The target was the chi subunit of DNA polymerase III from Pseudomonadota, or possibly one domain of it: MSRFDFYHLQRSTLEDALPRLLARVRKGDQRAVVMAGSPERVDGLNSLLWTFDAGSWLPHGTARDGDGADQPVWLTIDEENPNGAEVLVLTDGVWPSDPARFARILLLFDGGDDSAVARARGHWKAMRENGHELHYWQQDERGGWEEKARAAADPGPSKS

The starting design was a 63-residue minibinder: MTEEELRIKKKTTKALVKNGFDPDDVLGDNEGKVREIYSKLKSTGNEDEVLEEYVKELKKKQQ

This is the structural model for those sequences.
């Protein structure tokens, strides 16, 4: 049983949204894995997280850094959890074989890409059918996240 | 931020994390701290010693 938060990127880019979401995860004293679609994306996000806000430290690492067990935020293309993270962040349309191994999953998807939207809707349906808690977010005109839909967790009465 | 300042930010962050500190909690969120650390590292030429001193001071404050 996990919580899935679906972030529909329309007015902001991944580069705008990801650092803010990770900062909230870290403010809650939680660790995250960010799973991206390519080594180039990992490199780009790694650079971004060091530089997006000169006053912010936002500790993170990649395979090049090593010491995965020490990293509060781990960026990877692989299905792994070397830092014991509670939070999985999915970018670039990636979807691992078992995302429910994490307590919370943040799916960030490009609202300008009809295929990405369709895949996100398919994942919503599948995770709802598995009884997970779901939240769907879009940005309002001021750039804040507004919840547009939700589904309560439903573990069901019993499974034979 | 210069390439050297970025390198110092990364090195400082790794040292603090390895010792159980979140630099956002203990150093604050301003780039002035990065420049302060950078200045000390340039003047001493021993980055590990400067960073160890920072960690030592932070551990004292937790007592």
């Amino acid at each position: 049983m996990s919580r899935f938060d679906f972030y529909h990127l329309q007015r902001s880019t991944l580069e705008d949204a990801l650092p803010r979401l990770l900062a909230r995860v870290r403010k809650g004293d939680q660790r995250a894995v960010v799973m991206a679609g390519s080594p180039e994306r990992v490199d780009g996000l790694n650079s971004l997280l060091w530089t997006f806000d000169a006053g912010s430290w936002l500790p993170h690492g990649t395979a090049r850094d090593g010491d995965g067990a020490d990293q509060p935020v781990w960026l990877t293309i692989d299905e792994e959890n070397p830092n014991g993270a509670e939070v999985l962040v999915l970018t670039d349309g990636v979807w691992p074989s078992d995302p429910a191994r994490f307590a919370r999953i943040l799916l960030l998807f490009d609202g300008g890409d009809d295929s990405a939207v369709a895949r996100a809707r398919g994942h919503w349906k599948a995770m709802r059918e598995n009884g997970h808690e779901l939240h769907y977010w879009q940005q309002d005109e001021r750039g804040g996240w507004e919840e547009k839909a939700r589904a309560a967790a439903d573990p069901g009465p019993s499974k034979s | 931020m210069t390439e050297e300042e970025l390198r110092i930010k990364k090195k400082t962050t790794k040292a603090l994390v390895k010792n159980g500190f979140d630099p956002d909690d203990v150093l604050g969120d301003n780039e002035g701290k990065v420049r302060e650390i950078y200045s000390k590292l340039k003047s001493t030429g021993n980055e590990d010693e400067v960073l160890e001193e920072y960690v030592k001071e932070l551990k004292k404050k937790q007592q």

The site comprised the target's helical residues R26, W50, T51, D65 and D70, a loop from D53 to P59, and a few neighbors. The binder's first helix lay across W50, and all three of its helices met W57. Binding was never measured: every structure and outcome below was computed.

## Round 1: position 13

T to S at position 13 removed a methyl group from a first-helix residue resting on target W50 and P59. The variant was predicted to bind more strongly and became the working design. S13 kept W50 but left P59, so a smaller side chain may have fitted this spot more easily.

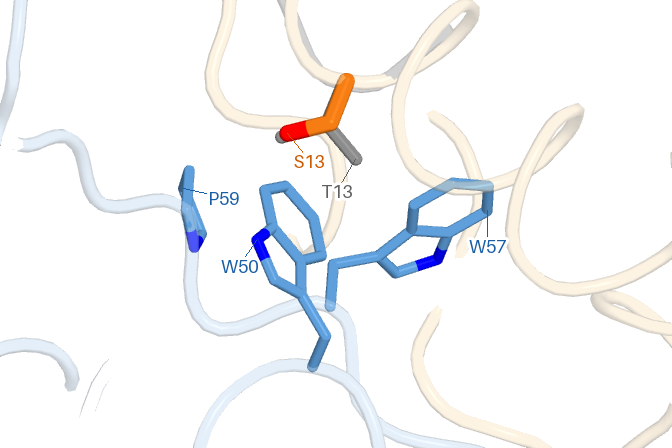
T to S at position 13 beside target W50, W57 and P59, with the old side chain gray, the new orange and target residues blue. Throughout, dashed lines are the polar contacts of just the one model drawn; the text goes by what most predictions agree on, which may be fewer bonds.

## Round 2: position 23

P to I at position 23 replaced a second-helix proline lying against target W57 and P59. The predicted effect was severely detrimental. No reliable binding arrangement emerged, perhaps because proline's compact ring both fitted the surface and shaped the helix's start.

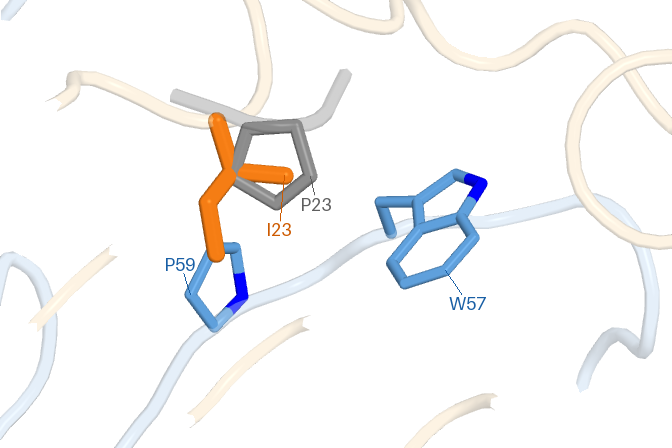
P to I at position 23, with target W57 and P59.

## Round 3: position 23

P to W at position 23 offered the same target residues a large aromatic ring. This sharply reduced predicted binding. Placement was again uncertain, suggesting that extra hydrophobic surface could not substitute for proline's geometry.

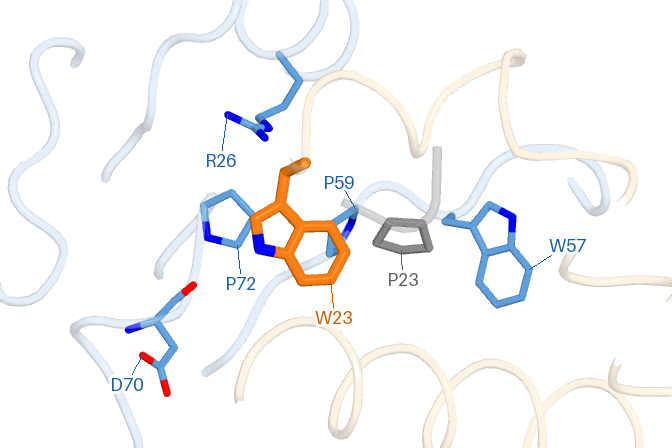
P to W at position 23, overlaid on the earlier pose, with target R26, W57, P59, D70 and P72.

## Round 4: positions 9 and 29

K to Y at position 9 came with D to G at position 29. In the first helix, K9 touched target W50 and W57 and hydrogen-bonded to the backbone of W50, D53 and S56; loop residue D29 grazed G55. The computed result was highly unfavorable. The complex could not be modelled reliably, and this round alone could not apportion the loss.

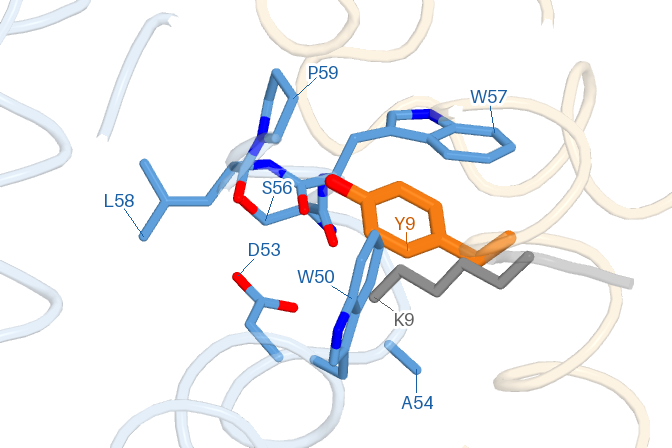
K to Y at position 9, overlaid on the earlier pose, with target residues including W50, D53, S56 and W57.

## Round 5: position 10

K to Y at position 10 changed a first-helix lysine lying along target W50. The edit was expected to weaken binding greatly. No dependable arrangement was found; a flexible chain may have suited the tryptophan's surface better than a rigid ring.

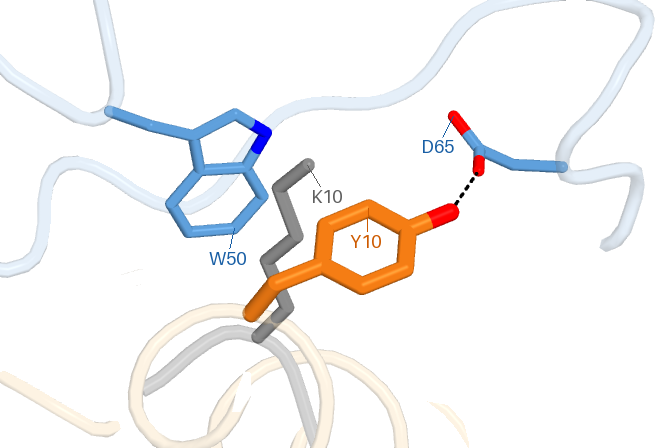
K to Y at position 10, with target W50 and D65.

## Round 6: position 9

K to Y at position 9 was made alone, removing the lysine between target W50 and W57. The variant was predicted to bind far more weakly. Its placement was unresolved, so this edit sufficed for a loss like that of round 4. Tyrosine probably could not reproduce an amine's bonds to the surrounding backbone carbonyls.

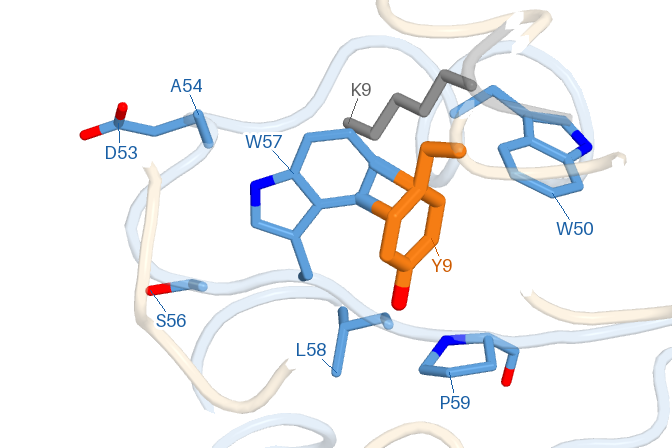
K to Y at position 9, with target residues including W50, D53, S56 and W57.

## Round 7: position 27

L to R at position 27 put a charge where a second-helix leucine touched target W57. The modelled effect was strongly detrimental. R27 still met W57, reached S56 and hydrogen-bonded to the G55 backbone. These contacts did not explain the loss, though partly burying a charge may have been costly.

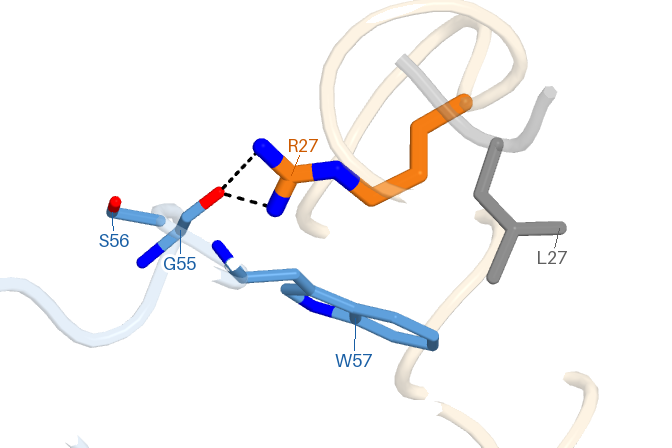
L to R at position 27, with target G55, S56 and W57.

## Round 8: position 22

D to N at position 22 neutralized a loop residue that formed a salt bridge with target R26. This reduced predicted binding. N22 only brushed R26 and P59; since the side chains are similar in size, the missing charge was the likely cause.

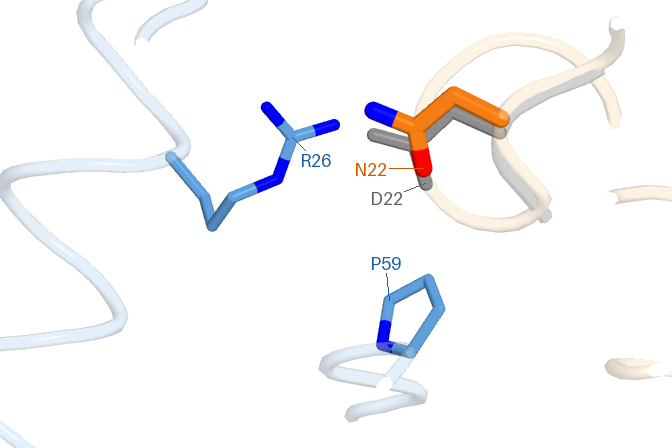
D to N at position 22, with target R26 and P59.

## Round 9: positions 1 and 34

M to V at position 1 accompanied V to N at position 34. Terminal M1 had touched target A54, and V34, in the third helix, G55 and W57. The computed result was favorable, and both edits entered the working design.

V1 only skimmed T51, whereas N34 stayed against W57 and hydrogen-bonded to it. Elsewhere, binder D22 took up contact with P59 as V17 lost it, and D29 approached the like-charged target D53. The new bond plausibly helped, although neither edit was isolated here.

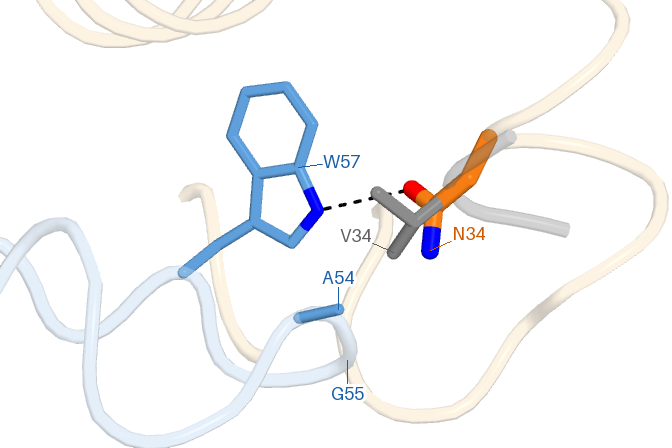
V to N at position 34, with target A54, G55 and W57.

## Round 10: positions 27 and 46

L to M at position 27 was paired with N to D at position 46. L27 rested on target W57, while loop residue N46 had no lasting target contact. The pair was expected to strengthen binding and was carried forward.

M27 kept W57, and D46 stayed clear of the target. Binder D24 gained a backbone-to-backbone hydrogen bond with W57, and K9 traded its bond to the W50 backbone for one to A54. Flexible methionine may have let the helix settle, but credit could not be assigned.

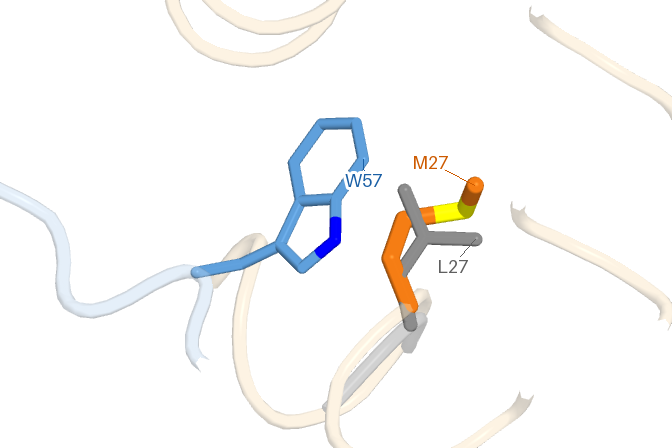
L to M at position 27, with target W57.

## Round 11: positions 6 and 9

L to W at position 6 came with K to L at position 9. First-helix L6 touched target W50; K9 met both tryptophans and bonded to the A54 and S56 backbone. The variant was predicted to bind much more weakly. It had no trustworthy placement. Leucine cannot make lysine's side-chain hydrogen bonds, though crowding by W6 may also have mattered.

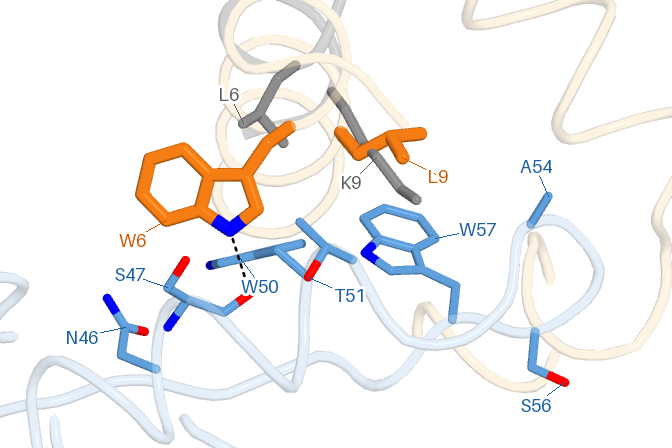
L to W at position 6 and K to L at position 9, with target residues including W50, T51, A54, S56 and W57.

## Round 12: positions 24 and 27

D to E at position 24 accompanied M to H at position 27. Both second-helix residues touched target W57; D24 also met L58 and hydrogen-bonded to the W57 backbone. The predicted effect was roughly neutral, and the working design stood. E24 preserved that bonding and extended it to the L58 backbone, while H27 lay against W57. The pair apparently conserved the chemistry that mattered.

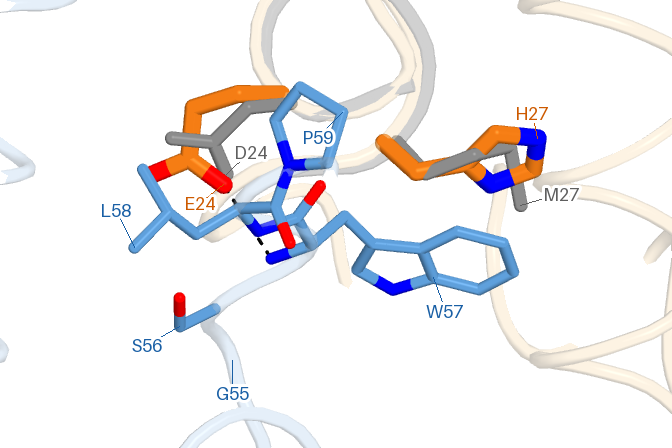
D to E at position 24 and M to H at position 27, with target G55 through P59.

## Round 13: positions 18 and 37

K to S at position 18 was combined with I to V at position 37. K18, in the first helix, grazed target D67, and I37, in the third, grazed W57. Together the edits greatly reduced predicted binding. Neither replacement held a target contact, and binder D24 lost its backbone-to-backbone bond with W57. Such marginal starting contacts hardly explained so large a loss; packing within the binder may have changed.

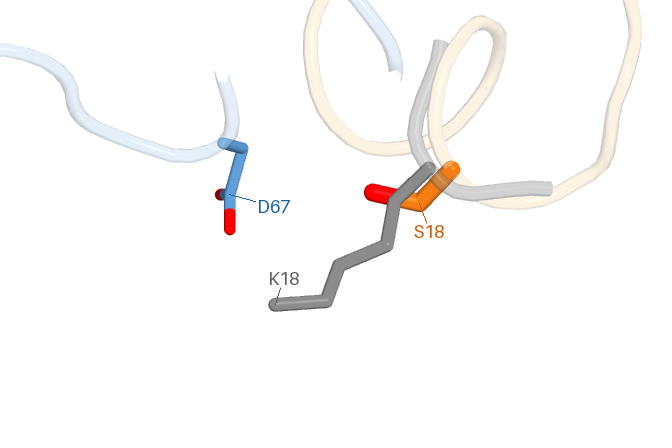
K to S at position 18, with target D67.

## Round 14: position 24

D to Y at position 24 replaced the carboxylate beside the target's W57 backbone and L58. The computed result was very unfavorable. No convincing complex formed, possibly because a bulky ring could not nestle against the loop as the acid had.

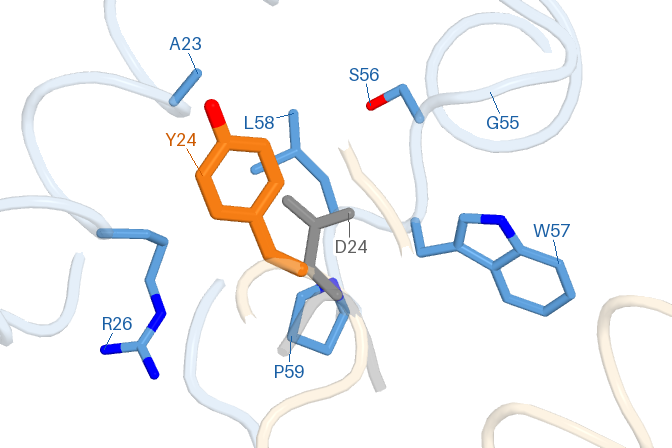
D to Y at position 24, with target A23, R26 and G55 through P59.

## Round 15: positions 9 and 12

K to F at position 9 came with T to D at position 12. K9 bonded to the target loop between W50 and W57, and first-helix T12 rested on W57. The pair was expected to weaken binding drastically. The binder's position was left uncertain. Losing the amine, placing a charge against tryptophan, or both could have been responsible.

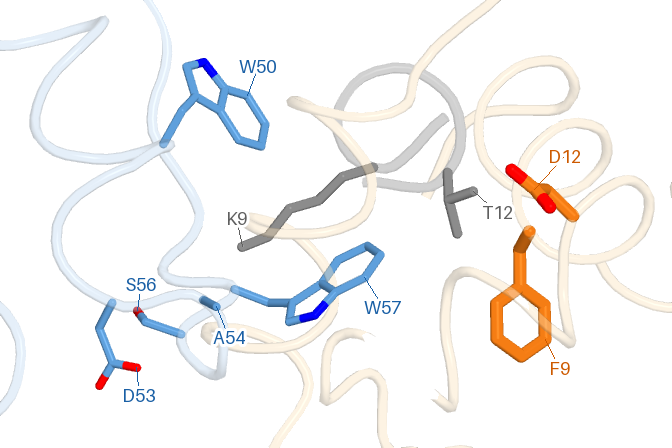
K to F at position 9 and T to D at position 12, overlaid on the earlier pose, with target W50, D53, A54, S56 and W57.

## Round 16: position 24

D to I at position 24 made the residue bonded to target W57 hydrophobic. The variant was predicted to bind far more weakly. I24 touched R26, L58 and P59 but no longer bonded to W57, which binder Y38 also left. Nonpolar contact apparently could not replace the hydrogen bonds.

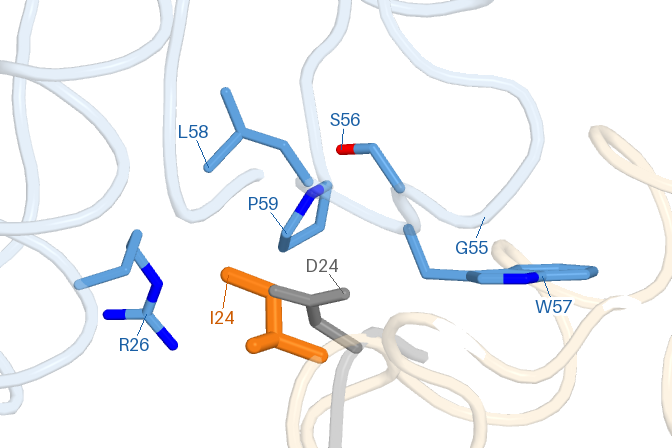
D to I at position 24, with target R26 and G55 through P59.

## Round 17: position 1

V to M at position 1 restored the original residue where valine only brushed target A54. The modelled effect was favorable, and the edit joined the working design. M1 reached T51, as did binder L6, and K9 regained its bond to the W50 backbone. The longer side chain probably helped seat this end, which also suggested that N34 had supplied the gain in round 9.

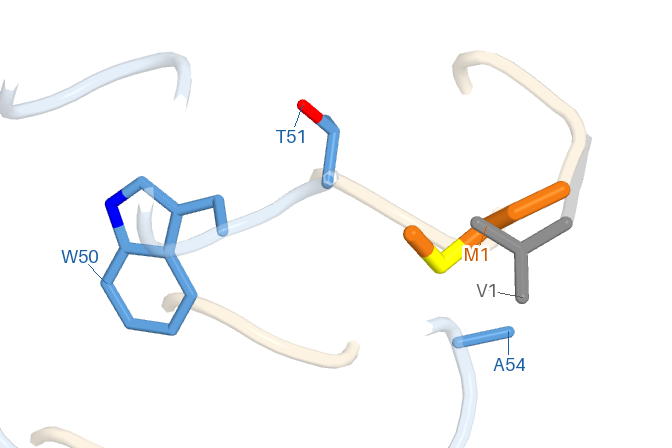
V to M at position 1, with target W50, T51 and A54.

## Round 18: position 24

D to T at position 24 placed a small hydroxyl where the acid met target W57 and L58. This sharply reduced predicted binding. T24 kept a hydrogen bond to the W57 backbone but lost the backbone-to-backbone bond and close contact with both residues. Binder M1 and D29 also lost contacts. Polarity alone seemed insufficient without a carboxylate.

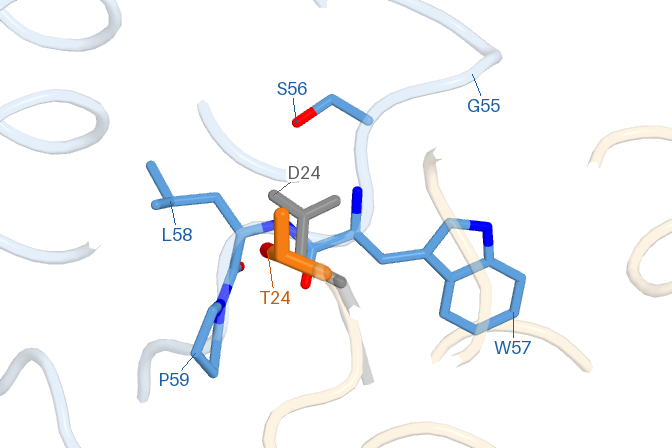
D to T at position 24, with target G55 through P59.

## The final design

The best design came from round 17: MTEEELRIKKKTSKALVKNGFDPDDVMGDNEGKNREIYSKLKSTGDEDEVLEEYVKELKKKQQ

It differed from the start by S13, M27, N34 and D46, and was predicted to bind far better, through a confidently modelled interface.

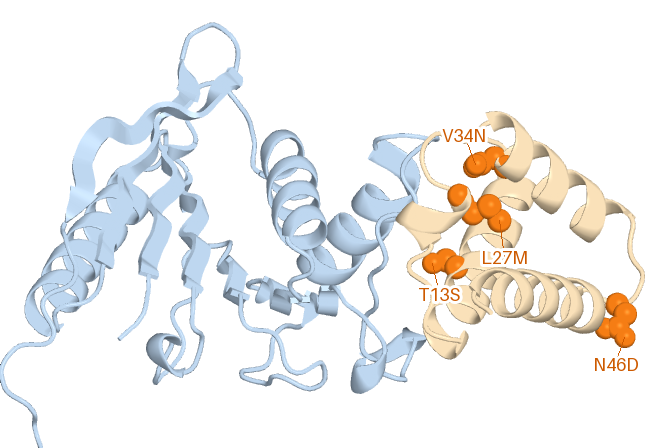
The final complex, with the target pale blue, the binder pale orange and side chains that differ from the start as orange spheres.

The predictions favored a binder that enclosed target W50 and W57 while hydrogen-bonding to the loop's backbone. Binder K9 and an acid at position 24 appeared central, the latter as aspartate or, alongside H27, glutamate. Compact P23 suited W57 and P59, D22 paired with R26, K10 and small S13 lay against W50, and M1 reached T51. Against W57, the favored choices were uncharged M27 and hydrogen-bonding N34, though each arrived with another edit.

The predictions argued against aromatic rings at positions 9, 10, 23 and 24, isoleucine at 23 or 24, threonine at 24, arginine at 27, neutralizing D22, and shortening K18 and I37 together.